Single changes to a nanobody against A-type ATP synthase subunit F

The starting design is a nanobody (VHH) modelled against a largely hydrophobic surface of its target, subunit F of the A-type ATP synthase from Methanopyri.

Starting design: EVQLVESGGGLVQAGGSLRLSCVASGITYGLLVMAWYRQPPGNERDWVATIIGEFTQYADSVKGRFTVSRDNAKNTLYLQMNSLEPEDTATYYCWDILSQIWGQGTLVTVSS

Target: MYKIAAIVDGRVAAGFRLAGVRAFEADRVDPEEKLKELASDPEIGVIVLDEEVMEKVKDVVEEIQREKLAEGKATPIFVSVPGPEGPKEELEIDEIVRRAIGVKIDLEKVER

This is the structural model for those sequences.
């Protein structure tokens, strides 16, 4: 079983840690450098990024995805989640669900 | 308003099984990042299991005996508990990591 890591806003990082996730606070690390480190760790199979972090590191995510495909690897798998203010009143339900489903659909395209 | 309601607890003999349910309402992003905790009588809350998208993690004490699952159509998180032991006696809580909302809990008593 691969481990789950997260790079998320500091306000929710503690919650991820309480849930057994290796969580890093996006304002206390360089998110691109941390992402590359986590993607290189063979024990980490899932990397959770909140939407604000995802916007900052999307070029790195795309590079990792291309390298992963070229090497025939199934991991790491990226999961995008709403930011710390992800109450329903700031984001449309359909948009949040489509983003989560989109990431899930992309994961299902990656063969194991 | 996010609300989580656990159910399915009760009295069961050692070796038995129970399935707990956590019905959510008011969550705008689905049950994407959820956890189960338990609080044994007179003790602190202990992490039991986490589900992030399709990926799950379990505490060592329950691994192989407990399974988390989700039914997005019913907005419900499940905890299937098999091979129950007296040490599993606790109030079980579901927790939405992103909103940091806890349910009210459901009591599980495992008799020897």
């Amino acid at each position: 079983m691969y481990k789950i890591a997260a790079i998320v806003d500091g306000r929710v990082a503690a919650g991820f840690r309480l849930a057994g996730v290796r969580a890093f606070e996006a304002d206390r690390v360089d998110p691109e450098e941390k992402l590359k480190e986590l993607a290189s760790d063979p024990e980490i199979g899932v990397i959770v990024l909140d939407e604000e972090v995802m916007e900052k590191v999307k070029d790195v995510v795309e590079e990792i995805q291309r390298e992963k495909l070229a090497e025939g690897k199934a991991t790491p798998i990226f999961v995008s989640v709403p930011g710390p203010e992800g109450p329903k009143e700031e984001l449309e339900i359909d948009e949040i669900v489509r983003r989560a489903i989109g990431v899930k659909i992309d994961l299902e395209k990656v063969e194991r | 308003e996010v609300q989580l309601v656990e159910s399915g607890g009760g009295l069961v003999q050692a070796g038995g099984s129970l399935r707990l349910s956590c019905v959510a309402s008011g969550i705008t992003y689905g049950l994407l990042v959820m956890a189960w905790y338990r609080q044994p009588p007179g003790n602190e809350r202990d992490w039991v299991a986490t589900i992030i998208g399709e990926f799950t993690q379990y505490a060592d004490s329950v691994k192989g005996r407990f399974t988390v699952s989700r039914d997005n159509a019913k907005n419900t998180l499940y905890l299937q508990m098999n091979s129950l032991e007296p040490e599993d006696t606790a109030t079980y809580y579901c927790w939405d990591i992103l909103s940091q909302i806890w349910g009210q809990g459901t009591l599980v008593t495992v008799s020897s």

Numbering runs sequentially along each chain and follows no antibody scheme. Every structure and effect on binding here is a computational prediction, and nothing is measured.

Binder residues W95 and I97 in CDR3 lie against the target helix carrying G15, F16, L18 and A19. The binder's Y37, W47 and T50 hydrogen-bond to the backbone at the end of that helix. In CDR2, I52, F55 and Q57 cover the target's strand residues I4, V46, V48 and I77, while CDR1 reaches target F16, V81, P82, G86 and A100. Each design is compared with the reference, meaning the best design so far, initially the starting one.

1. Y29R, in CDR1, is predicted to impair binding. The tyrosine rests on target loop residues P82 and G86, whereas the arginine variant cannot be placed reliably. A long, charged side chain may be poorly suited to this proline- and glycine-rich loop, though there are no new contacts to confirm that. The reference keeps Y29.

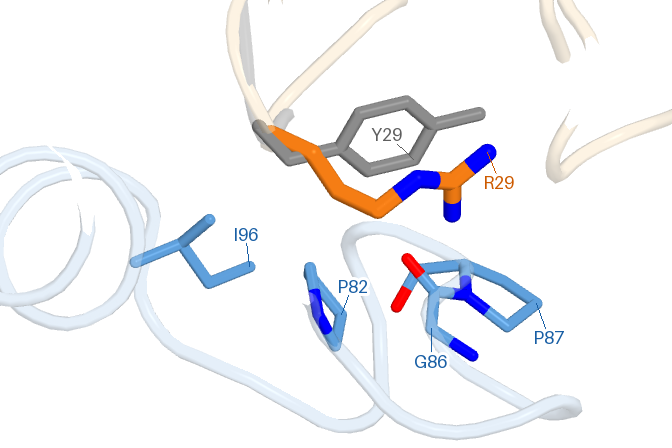
Y29R laid onto the reference pose, with the old side chain in gray, the new one in orange, and target P82, G86, P87 and I96 in blue. In every panel, a dashed line is a polar contact in that particular model; the text goes by what most predictions agree on, which may be fewer bonds.

2. With L98F, in CDR3, the modelled interaction gets weaker. Leucine sits against target F16 and V81, and no dependable arrangement emerges for phenylalanine. Both side chains are hydrophobic, so the likely difficulty is fitting a larger, rigid ring into the same space. L98 stays.

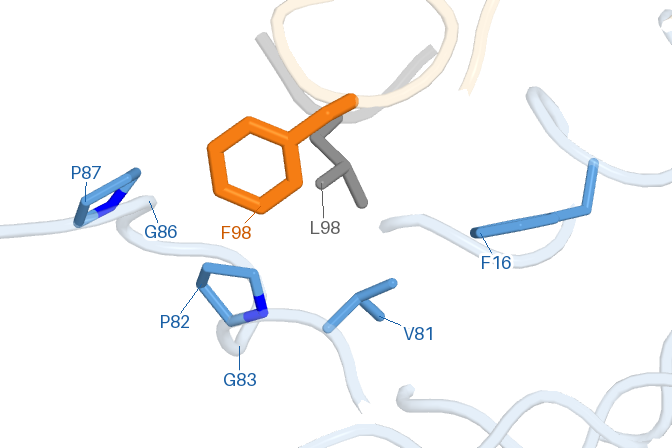
L98F beside target F16, V81, P82 and the neighboring loop residues.

3. E54G, in CDR2, leaves predicted binding about the same. Neither glutamate nor glycine holds a steady contact with the target, which suggests that this side chain and its charge add little to the interface. The change is not carried forward.

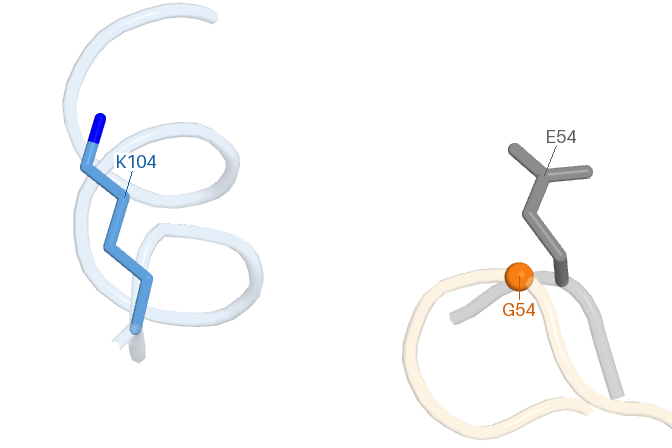
E54G shown with target K104.

4. T50W, in CDR2, is expected to reduce affinity sharply. Threonine both touches target A19 and hydrogen-bonds to its backbone, while the tryptophan design has no trustworthy pose. The change removes the hydroxyl and probably forces a bulky ring into a spot where the two proteins approach closely. T50 is retained.

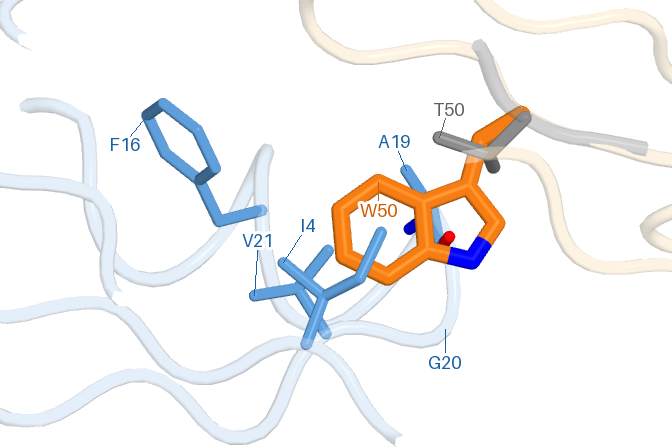
T50W laid onto the reference pose, near target I4, F16, A19, G20 and V21.

5. Q57I, in CDR2, is predicted to improve binding. Glutamine lies against target I4 and hydrogen-bonds to the backbone of G20. Isoleucine gives up that bond and makes nonpolar contact with both residues. A branched hydrocarbon seems to suit this patch better than an amide, which must shed water to be buried. This design becomes the reference.

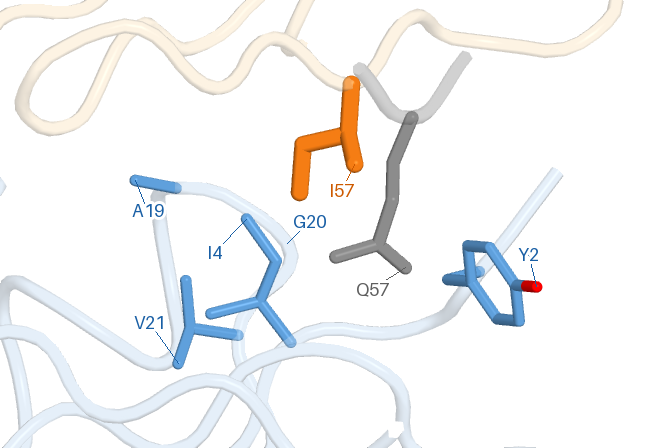
Q57I among target Y2, I4, A19, G20 and V21.

6. I97M, in CDR3, makes the modelled interaction much weaker. Isoleucine nestles against G15, F16 and A19 on the target helix, but the placement with methionine is uncertain. Glycine and alanine leave a shallow hollow on a helix, which a compact, branched side chain plausibly fills better than a longer, flexible one. The reference keeps I97.

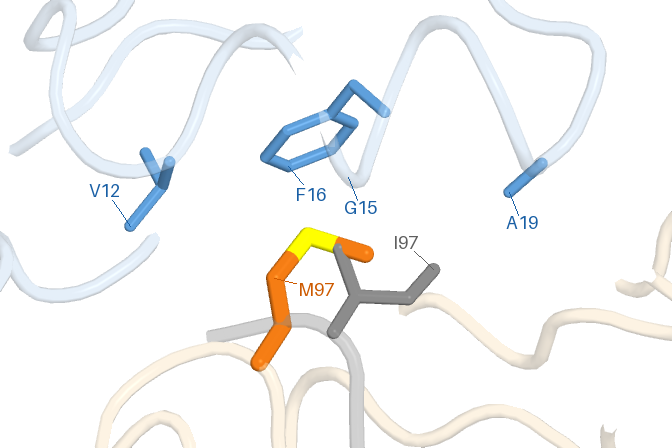
I97M facing target V12, G15, F16 and A19.

7. I52F, in CDR2, is predicted to diminish binding greatly. Isoleucine bridges target I4 and V48 on the strands and F16 on the helix. With phenylalanine, the prediction does not settle on a convincing complex. The junction between helix and sheet may simply lack room for another aromatic ring. I52 stays.

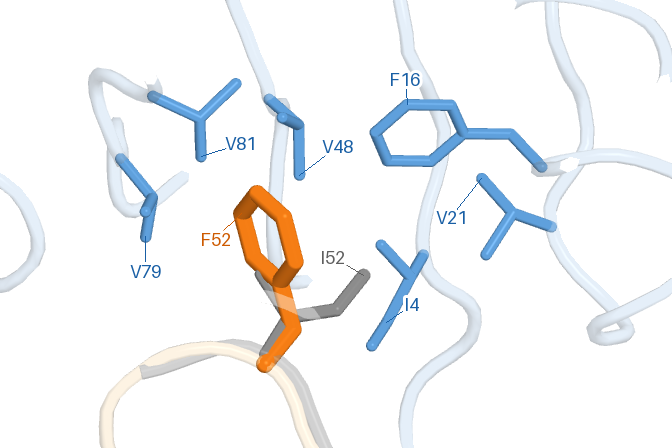
I52F laid onto the reference pose, with target I4, F16, V21, V48, V79 and V81.

8. After Q100R, in CDR3, expected affinity is essentially unchanged. Arginine keeps the hydrogen bond that glutamine makes to the backbone of target R11, and binder I57 picks up a contact with target Y2. Neither that contact nor the added positive charge makes an evident difference, and the reference stands.

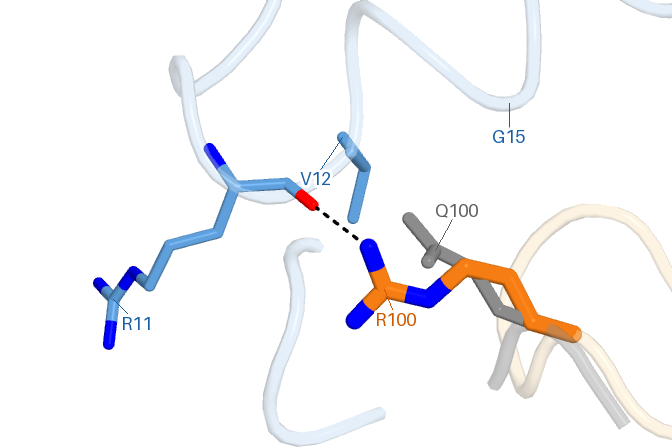
Q100R next to target R11, V12 and G15.

9. I57D is predicted to impair binding severely. The isoleucine adopted in design 5 covers target I4 and G20, while aspartate yields no reliable pose. Burying a short, charged side chain against a nonpolar patch is probably costly, in keeping with the earlier preference for isoleucine over glutamine. I57 remains.

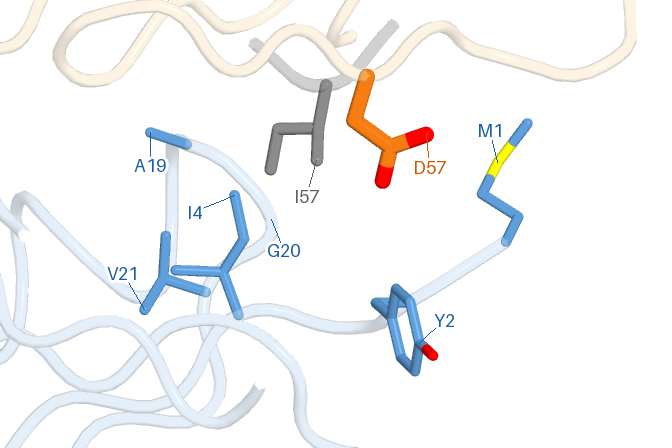
I57D with target M1, Y2, I4, A19, G20 and V21.

10. The modelled interaction gets far weaker with L98Q. In the current reference, leucine contacts target F16 and P82. Glutamine forms a hydrogen bond to the backbone of P82 but loses that packing, and the bond apparently cannot make up for it. Together with L98F, this points to a site that favors both the nonpolar character and the shape of leucine, which is kept.

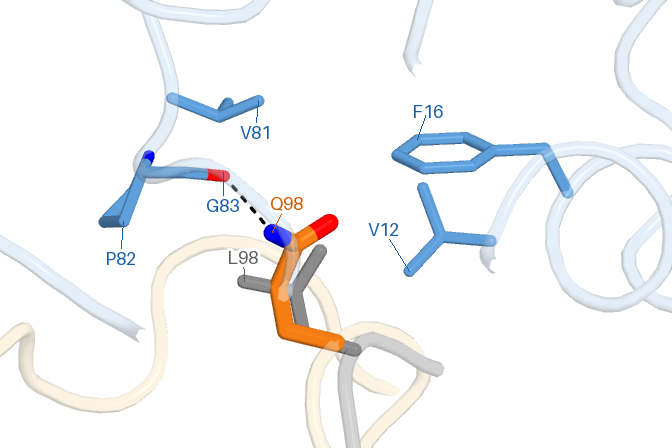
L98Q beside target V12, F16, V81, P82 and G83.

11. I97A is expected to reduce affinity by a wide margin. Alanine lacks most of the side chain that meets target G15, F16 and A19, and the resulting complex is too uncertain to read. Since methionine also fares poorly, the inference is that this position needs enough bulk in a particular shape. The reference is unchanged.

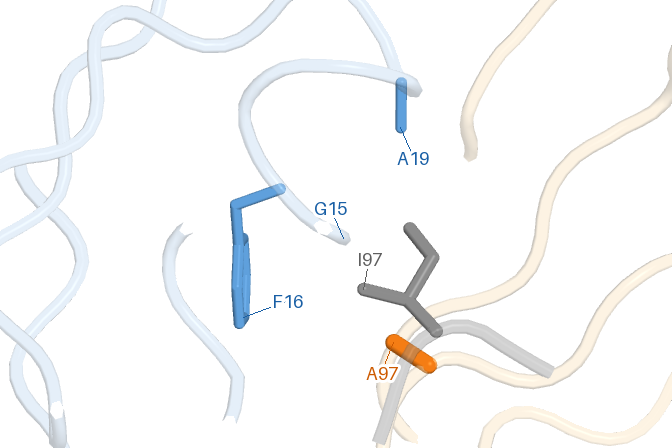
I97A laid onto the reference pose, opposite target G15, F16 and A19.

12. G53S, in CDR2, is predicted to boost binding. Glycine only grazes target A100, whereas serine brushes V79, V97, A100 and I101. Binder I57 also gains a contact with target Y2. A small side chain may take up spare room between the target's strand and helix, or steady the binder loop, but such light contacts leave the cause open. This design, carrying Q57I and G53S, becomes the reference.

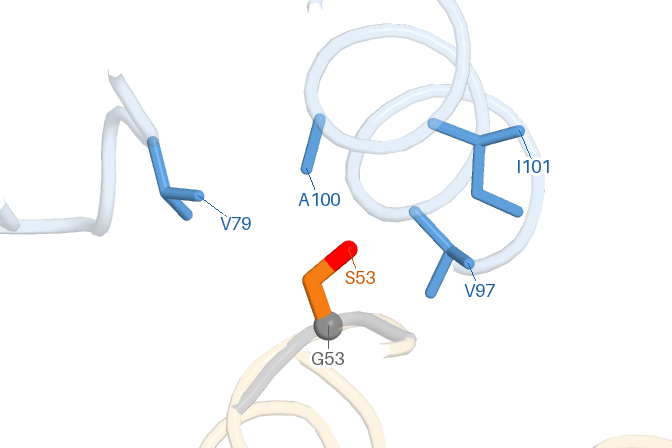
G53S near target V79, V97, A100 and I101.

13. With Q100D, the modelled interaction gets stronger. Glutamine's hydrogen bond to the backbone of target R11 disappears, aspartate makes no lasting contact, and binder I57 loses its contact with target Y2. The contacts therefore do not explain the gain. Longer-range attraction to R11 is conceivable, although the opposite charge carries no clear penalty in design 8. Q100D joins the reference.

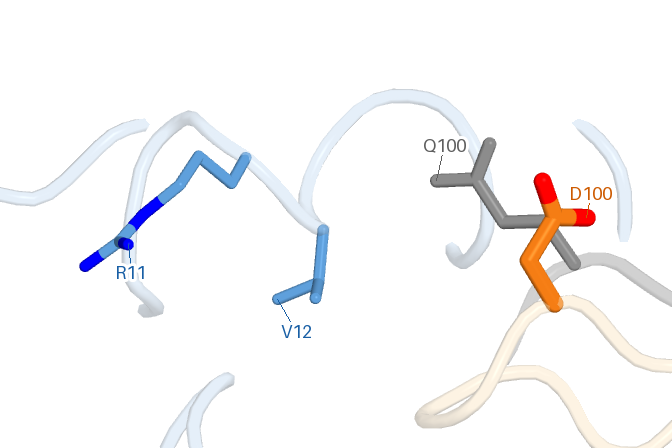
Q100D shown with target R11 and V12.

14. Y29S has no appreciable effect on predicted binding. Tyrosine now lies along target P82, G86 and P87, and serine keeps no steady hold on any of them. Binder S53 also loses its packing against target V79. The ring thus appears dispensable, so the setback in design 1 more likely comes from introducing arginine than from removing tyrosine. The reference retains Y29.

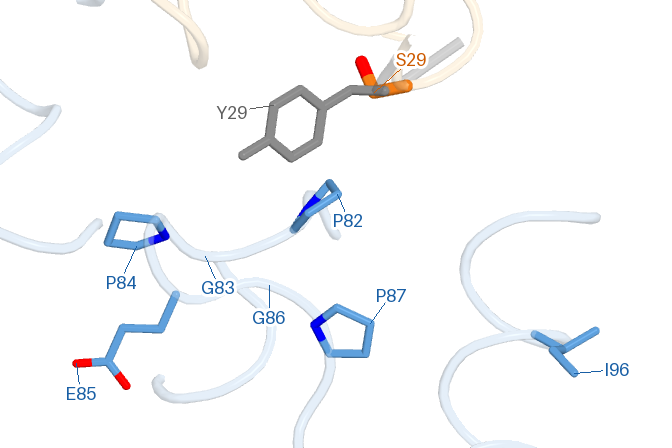
Y29S alongside the target stretch from P82 to P87, with target I96.

15. I57R is predicted to diminish binding drastically. Arginine still touches target I4 but loses G20, and the nanobody shifts on the target. Binder Y37 no longer rests on target L18, and the hydrogen bonds from binder W47 to the A19 backbone and from the binder's T56 backbone to target Y2 are lost. Accommodating the long, charged chain seems to disturb the surrounding interface. With either charge disfavored here, I57 stays.

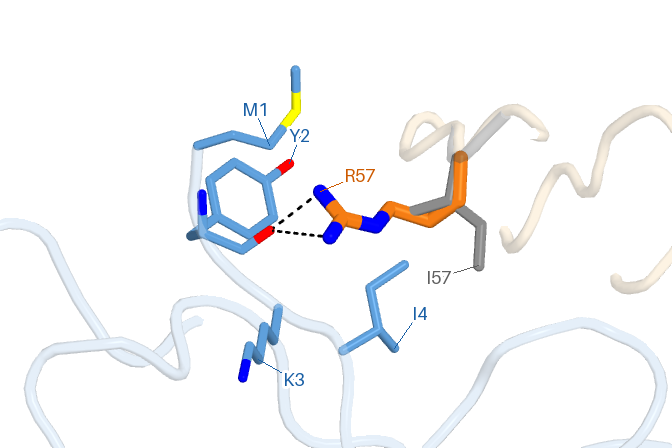
I57R with the old binder laid onto the new pose, near target M1, Y2, K3 and I4.

16. T28L, in CDR1, leaves the modelled interaction about as strong as before. Threonine skims target P87 and I96, and leucine skims only P87, while binder S53 loses its packing against target V79. The position is probably too peripheral for extra hydrophobic surface to be buried. The change is not adopted.

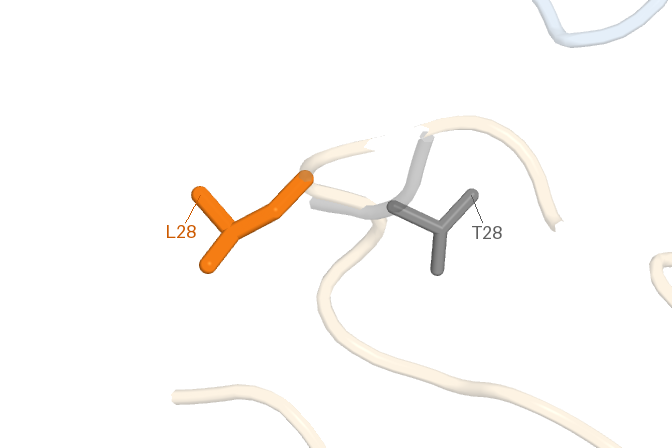
T28L, with no target residue close enough to be drawn.

The best design overall is design 13, which carries Q57I, G53S and Q100D. It is predicted to bind far better than the starting design, and its interface is modelled with confidence.

Final design: EVQLVESGGGLVQAGGSLRLSCVASGITYGLLVMAWYRQPPGNERDWVATIISEFTIYADSVKGRFTVSRDNAKNTLYLQMNSLEPEDTATYYCWDILSDIWGQGTLVTVSS

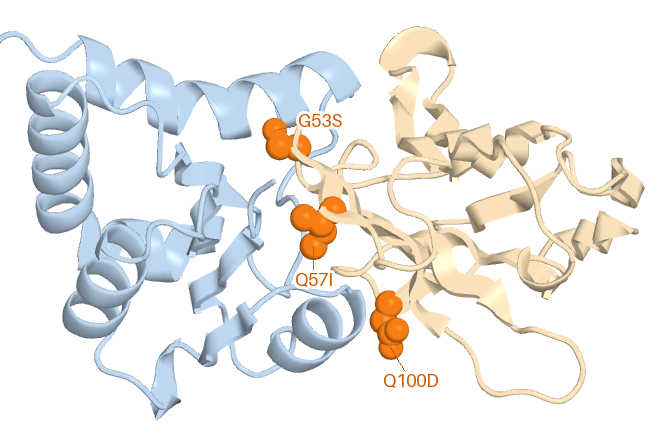
The whole final complex, with the target in pale blue, the binder in pale orange, and the changed side chains S53, I57 and D100 as orange spheres.

Against this target, the predictions favor closely fitted aliphatic side chains over the helix from G15 to A19 and the adjacent strands. Binder I52, I97 and L98 surround target F16, and every replacement tried at those positions lowers predicted binding, even the hydrophobic ones. Binder position 57 favors isoleucine over a polar or charged residue against target I4 and G20. Position 50 favors the small, hydrogen-bonding threonine over tryptophan. Binder Y37 and W47 join it in bonding to the helix backbone, and F55 and W95 add nonpolar cover, though these four are untested.

At the margins, the predictions favor serine at binder position 53 and aspartate at 100, while positions 28, 29 and 54 show no gain from the changes tried. The things to avoid are aromatic bulk at 50, 52 and 98, a shorter or unbranched side chain at 97, a polar one at 98, either charge at 57, and arginine at 29. At both 57 and 98, well-matched nonpolar packing is predicted to be worth more than a hydrogen bond to the target's backbone.